The target is an anti-sigma factor from Peptoniphilaceae: MEKISLKIPANAKYFSSVRLFLSGILTGMNFDIEKIEDLKMALSECLNVALKLECEEIIEIEFAISGNQIKIKIGNICEKETDFSEEISLPLKIVECLVDKCEMEDENLIITAEV

The starting binder is a nanobody, numbered sequentially along its chain: QVQLQESGGGLVQPGSSLRLSCAASGFTLDEPQLHWVRQAPGKGPEWVSIIIGKRGLTNYATSVKGRFSISRDNPSKTLYLQMNSLRPEDSAVYYCARLPRGDYASLGIVFDPAYRGQGTQVTVSS

Predicted complex (target, then binder):
């Protein structure tokens, strides 16, 4: 299992760079083009959630690659009391649609895709 | 350019079924995200359902899951929403929406009138 980590400032202008990095990883795995596009869209929605809920001005992204599976962990989702309804739940419903598994663990949003 | 036209709304009794249609022109249905959203009088807009990509992946709001079904017919360029077991709280103007391909940095874009049709009224009343 290989792990690759990124830290970016909590700013949407860096999201395209993270998507490009993901594309590079997925090219080394046997994902088809449609699944790659779906994963990039899911990543964008996860980054939007993390930006909305961050509390440390950075977003941490970890890619864990194991055989034909990739897990993407997006962190600093903070425990703050925000009245979020569809602003958070809608992106997560979109992510559920695009990936094989979507989980939320304390401070982290984790998505999983298999080839 | 891209045009969306919803139809199939009406006045029905609770427990009834309706099928909404959305006629599309100017694009194929299997590339973009296609959504149903609704807005009741005096309330904010509410997301209902999505169908996305060539694989036709779908999801639903919790309030309608198990009762509503989204589908599409690519040759006729028509998106559908089958609504079963209708309740008074389902009363709303229903819109289909097409989100452009690209970076989705905004959480609210699915509700933007620029990406939806004119709507069709559904009223569920005894």
């Amino acid at each position: 299992m290989e792990k690759i980590s990124l830290k970016i400032p909590a700013n949407a202008k860096y999201f395209s760079s993270v998507r490009l990095f993901l594309s590079g990883i997925l090219t080394g795995m046997n994902f088809d083009i449609e699944k790659i596009e779906d994963l990039k869209m899911a990543l964008s929605e996860c980054l939007n959630v993390a930006l909305k809920l961050e509390c440390e001005e950075i977003i941490e992204i970890e890619f864990a690659i194991s055989g034909n599976q990739i897990k993407i962990k997006i962190g600093n989702i903070c425990e703050k009391e925000t009245d979020f309804s569809e602003e958070i739940s809608l992106p997560l419903k979109i992510v559920e649609c695009l990936v094989d598994k979507c989980e939320m663990e304390d401070e982290n949003l984790i998505i999983t895709a298999e080839v | 350019q891209v045009q969306l036209q919803e139809s199939g709304g009406g006045l029905v009794q609770p427990g009834s079924s309706l099928r909404l249609s959305c006629a599309a022109s100017g694009f194929t249905l299997d590339e973009p995200q296609l959504h149903w959203v609704r807005q009741a009088p005096g309330k904010g807009p509410e997301w209902v359902s999505i169908i996305i990509g060539k694989r036709g992946l779908t999801n639903y709001a919790t309030s309608v899951k198990g009762r509503f079904s989204i589908s599409r017919d690519n040759p006729s360029k028509t998106l559908y929403l089958q609504m079963n077991s209708l309740r008074p709280e389902d009363s709303a103007v229903y819109y289909c929406a097409r989100l452009p391909r690209g970076d989705y940095a905004s959480l609210g874009i699915v509700f933007d009138p620029a990406y939806r049709g004119q709507g069709t009224q559904v009223t569920v009343s005894s």

All structures and shifts in binding described here are computed, not measured.

## Round 1

What happens to binding with H35→W and K54→H in the binder?

It is predicted to go down, so the starting design remains the current lead. In CDR1, W35 rests against target L90 and I94, where histidine only grazed I94. In CDR2, H54 keeps lysine's contact with target E34. However, binder I52 leaves target M41 for I94, and binder N59 loses its hydrogen bond to target E96. The added bulk may disturb neighbouring contacts, though either change could be responsible.

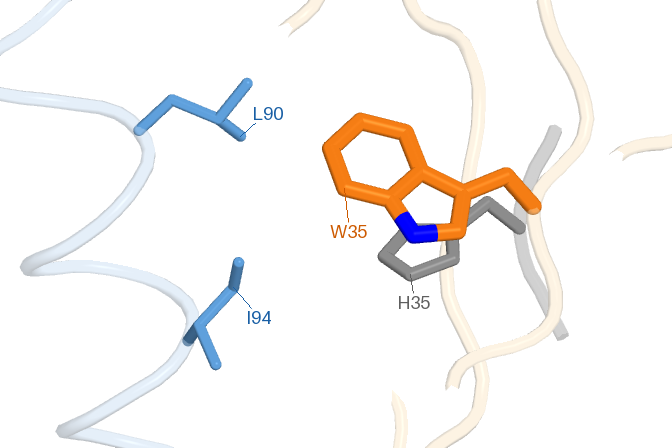
H35→W beside target L90 and I94, with the old side chain gray, the new one orange and target residues blue. Dashes in these pictures mark polar contacts in a single prediction; some don't hold up in repeat predictions, and the text doesn't count them.

## Round 2

Does L57→K make the binder stick better to the target?

Yes, predicted binding improves, and K57 is carried forward. This CDR2 residue lies against target C97 as either leucine or lysine. Binder R55 gains contact with target K35, while binder Q33 loses target M41. Lysine's positive charge may suit a surface with acidic residues such as D38, although it forms no salt bridge.

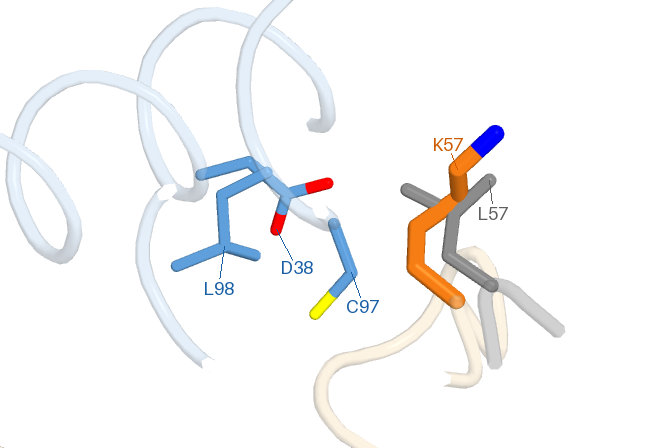
L57→K with target D38, C97 and L98.

## Round 3

Does a variant with N59→Y and A105→L bind more poorly or more strongly than the current lead?

Far more poorly, by prediction, and it is dropped. In CDR2, N59 hydrogen-bonds to target E96 and the backbone of K93, while A105 in CDR3 just brushes target N48. The variant cannot be placed reliably on the target, so its contacts are unknown. A bulky ring may not fit where the small amide does, but the leucine could also contribute.

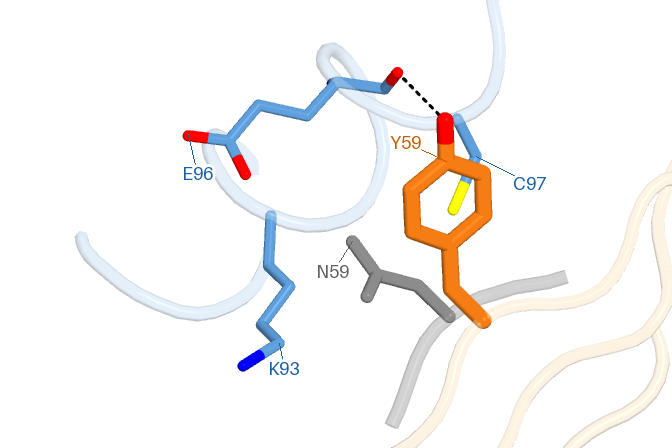
N59→Y with target K93, E96 and C97.

## Round 4

Does I109→A improve binding?

No, modelled binding gets worse, so I109 stays. Neither side chain at this CDR3 position holds a lasting contact with the target, yet binder R101 loses a salt bridge to target E37. The larger isoleucine may help support the loop's shape.

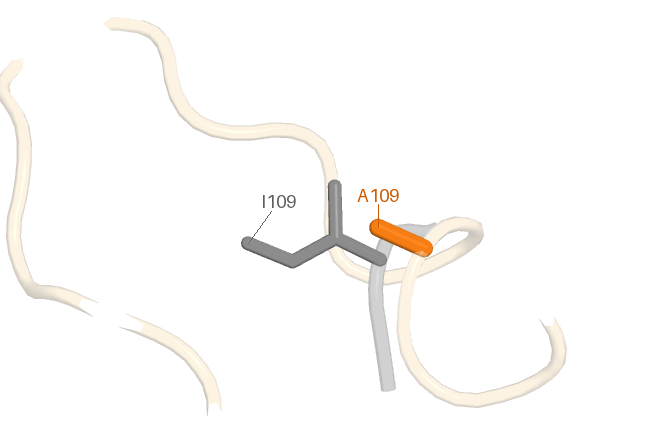
I109→A, with no target residue close enough to draw.

## Round 5

Do G53→N and K54→S improve or worsen binding?

They are predicted to worsen it, and neither is kept. G53 lightly touches target D38 and M41, whereas N53 has no stable partner. S54 retains contact with target E34 and adds a hydrogen bond to D38. But the binder shifts: its L99 replaces I52 against target M41, and its R101 loses the salt bridge to target E37. CDR2 may need glycine's compactness, lysine's charge or both.

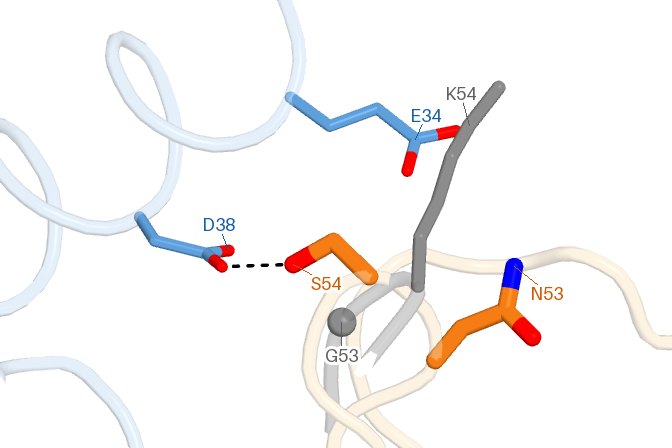
G53→N and K54→S near target E34 and D38, with the old binder laid onto the new pose.

## Round 6

What happens to binding in the K57→I variant?

It is expected to fall, so K57 stays. Isoleucine still meets target C97, but binder R55 loses contact with target K35. Lysine now ranks above two hydrophobic residues here, which suggests that its charge or flexibility offers something beyond covering C97.

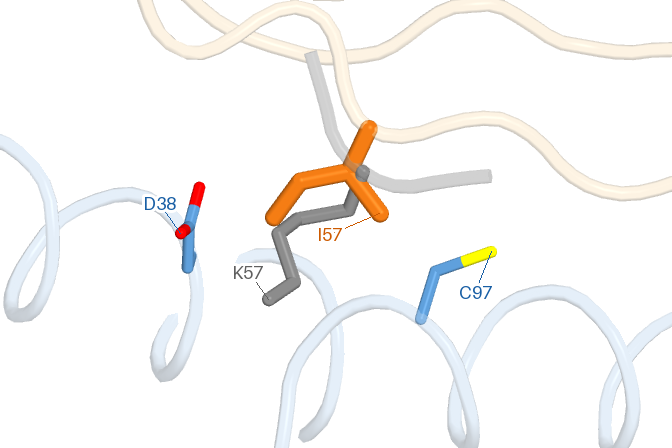
K57→I with target D38 and C97.

## Round 7

Would N59→W and D103→Q help the binder hold the target?

No, predicted binding is much worse, and both are discarded. No dependable pose emerges to show the new contacts. In the current lead, D103 in CDR3 has no steady partner, while N59 hydrogen-bonds to target K93 and E96. As in round 3, suspicion falls on an aromatic ring at position 59, though neither round tests it alone.

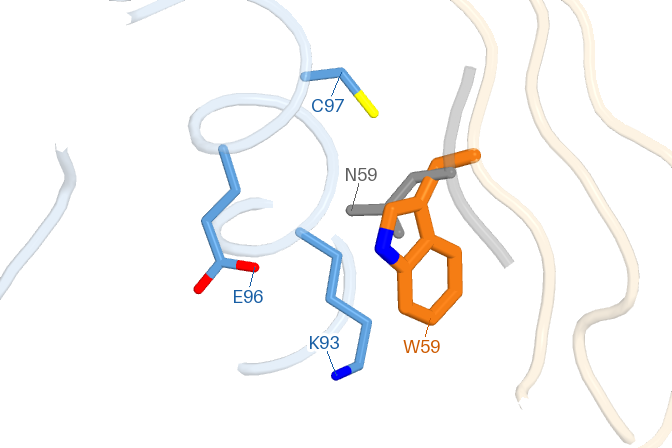
N59→W with target K93, E96 and C97.

## Round 8

Is binding weaker or stronger with K54→Y and R55→E?

It is computed to be weaker, so the current lead stands. Y54 lies against target E34 as lysine does. R55, however, touches target E34 and K35 and forms a salt bridge with D38, and E55 keeps none of this. Placing a negative charge beside these acidic target residues plausibly explains the loss, though the tyrosine may share the blame.

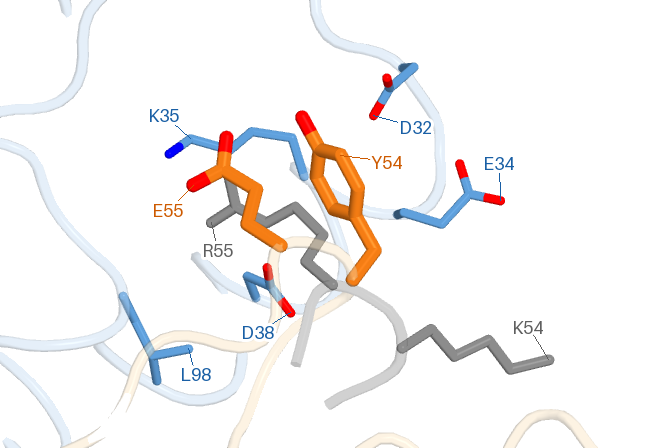
K54→Y and R55→E with target E34, K35 and D38.

## Round 9

Do D103→R and L107→Y improve binding?

Yes, according to the prediction, and both CDR3 changes enter the current lead. L107 contacts target P91, whereas Y107 lies against target E86 and E87. R103 only skims target M41, where aspartate had no firm contact. Backbone hydrogen bonds also appear from binder K54 to target E34 and from binder S106 to target E45, although binder R101 loses its salt bridge to target E37. Tyrosine's broad ring may help seat the loop, but the credit belongs to the pair.

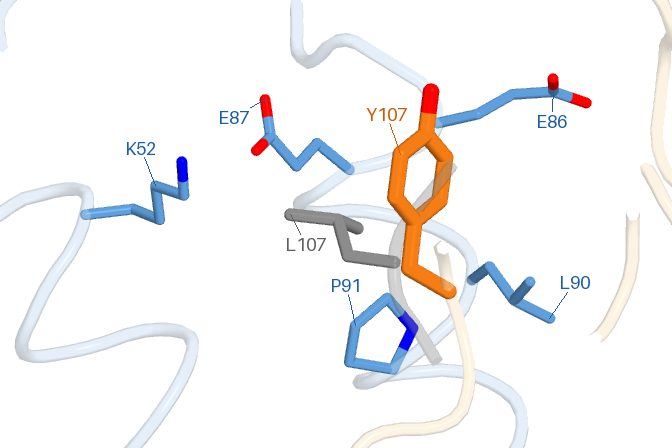
L107→Y with target E86, E87, L90 and P91.

## Round 10

Can you tell whether Y104→F and Y107→L help or hurt?

Neither; the predicted effect is about neutral, and both tyrosines stay. In CDR3, Y104 contacts target R19, K40, M41 and S44 and makes a backbone hydrogen bond to N48, while F104 rests on just S44 and N48. L107 trades target E86 and E87 for a glancing touch on L90. The pose shifts, bringing binder I52 onto target M41 and letting binder R55 hydrogen-bond to the backbone of target L98, which may offset the losses.

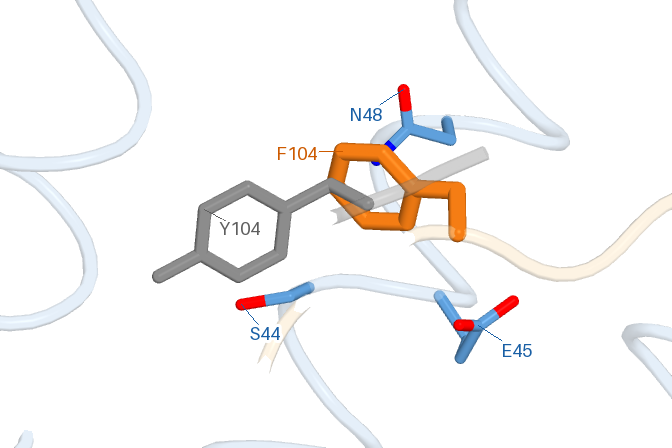
Y104→F near target S44, E45 and N48, with the old binder laid onto the new pose.

## Round 11

What do S106→N and Y107→N do to binding?

They lower it in the model and are not kept. S106 hydrogen-bonds to target E45 through both backbone and side chain, whereas N106 lies against target N48. N107 only just reaches target K52 and E87. A new backbone bond from binder A105 to target E45 apparently cannot make up for the serine's bonds and the ring's packing.

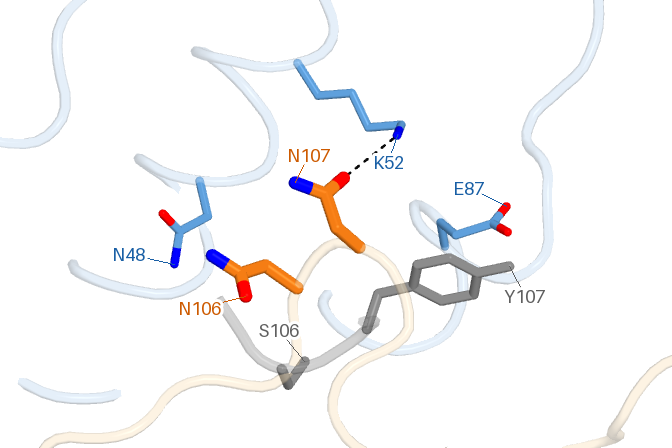
S106→N and Y107→N near target N48, K52 and E87, with the old binder laid onto the new pose.

## Round 12

Does the binder stick better with Y107→L and F111→W?

No, it is predicted to stick less well, and the current lead is unchanged. L107 again gives up target E86 and E87, and W111 in CDR3 loses phenylalanine's faint contact with E86. Binder S106 also loses its hydrogen bonds to target E45. Since leucine is tolerated in round 10, the tryptophan may be the problem, though the accompanying change differs there.

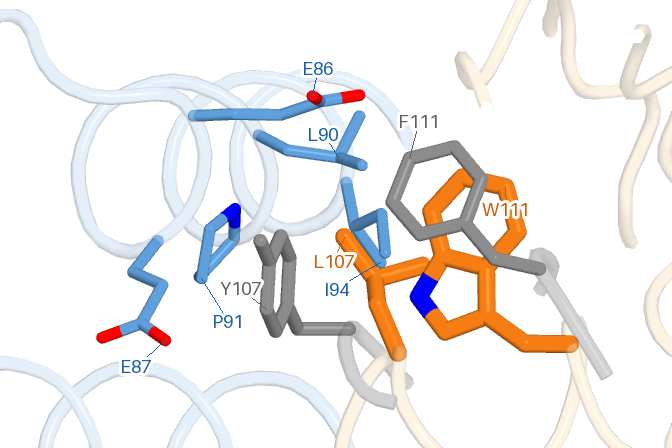
Y107→L and F111→W with target E86, E87 and L90.

## Round 13

Does a variant with P32→V and R103→D bind more poorly or more strongly than the current lead?

More strongly, by prediction, and both changes are carried forward. In place of arginine's light touch on target M41, the restored D103 forms a salt bridge with target R19. Binder A105 settles against target N48, while binder Y104 withdraws from target R19, K40 and M41. Position 32 in CDR1 has no steady target contact either way. The charge pairing may help, but so may freeing CDR1 from a rigid proline.

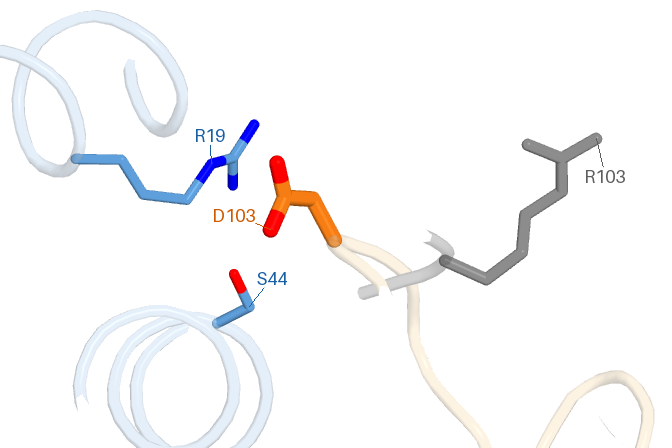
R103→D with target R19 and S44.

## Round 14

Do Y104→N and Y107→R improve binding?

No, computed binding drops sharply, so both are rejected. N104 loses tyrosine's slight contacts with target E45 and N48. Y107 covers target E86, E87 and L90, whereas R107 merely grazes L90 and pairs with neither glutamate. Binder R101 also loses a salt bridge to target D38. Opposite charge alone seems insufficient here, and removing both rings may unsettle CDR3.

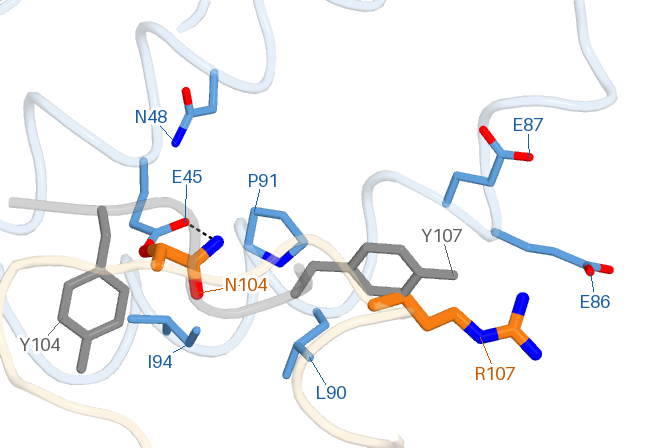
Y104→N and Y107→R with target E45, N48, E86, E87 and L90.

## Round 15

Do R55→K and S106→Y improve or worsen binding?

They are predicted to worsen it greatly, and neither is kept. K55 preserves the positive charge but not the salt bridge to target D38. Y106 loses serine's hydrogen bonds to target E45 and finds no replacement. Arginine's reach and serine's small size may both matter, but their shares cannot be separated.

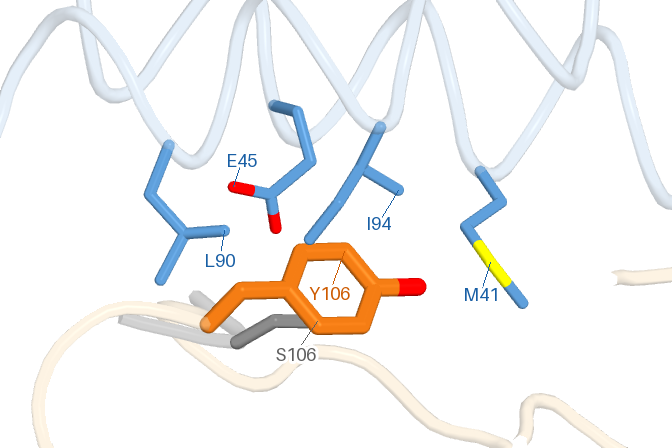
S106→Y with target M41, E45, L90 and I94.

## Round 16

What happens to binding with D103→I and Y107→F?

It is expected to stay roughly put, so the current lead is retained. F107 still lies against target E86 and E87, suggesting that the hydroxyl is dispensable. I103 gives up the salt bridge to target R19, but binder Y104 returns to target R19, K40 and M41, perhaps compensating.

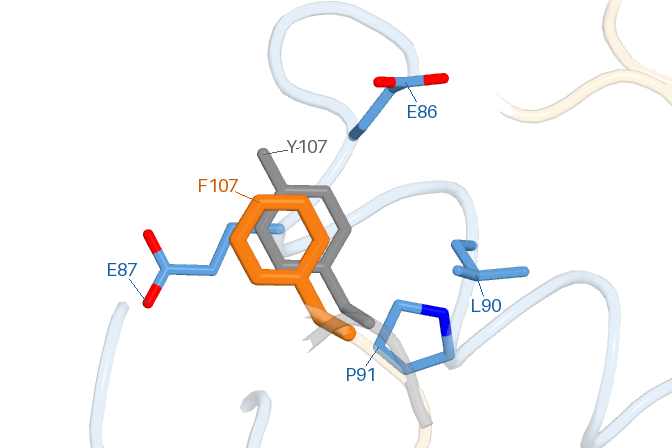
Y107→F with target E86, E87, L90 and P91.

## Which design ranks highest?

The round 13 design does, with predicted binding far better than the start and a confidently modelled interface. It carries P32→V, L57→K and L107→Y.

Its sequence is: QVQLQESGGGLVQPGSSLRLSCAASGFTLDEVQLHWVRQAPGKGPEWVSIIIGKRGKTNYATSVKGRFSISRDNPSKTLYLQMNSLRPEDSAVYYCARLPRGDYASYGIVFDPAYRGQGTQVTVSS

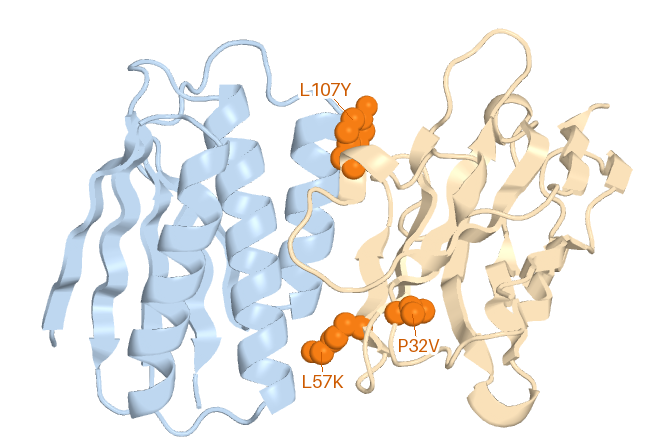
The whole final complex, with the target pale blue, the binder pale orange and the side chains that differ from the start as orange spheres.

## What does this target want from a binder?

The predictions favor hydrophobic contact with the target's helices, surrounded by well-placed polar groups. Binder W47, I50 and I52 cover target L90, I94, M41 and C97. Positive side chains suit the region around target E34 and D38, with binder K54 alongside and R55 and R101 forming salt bridges. At binder position 57, lysine outranks both leucine and isoleucine.

Small hydrogen-bonding residues are favored at binder N59, facing target K93 and E96, and at binder S106, facing target E45. An aromatic ring at binder 107 fits against target E86 and E87, though leucine is tolerated in one pairing. Binder 103 is more permissive: aspartate pairs with target R19, but that bridge appears replaceable.

The predictions argue against trimming binder I109, despite its lack of steady target contact. On the less certain evidence of paired changes, they also disfavor bulky rings at binder 35, 59 or 106, enlarging G53, replacing R55, and swapping both Y104 and Y107 for polar residues without rings.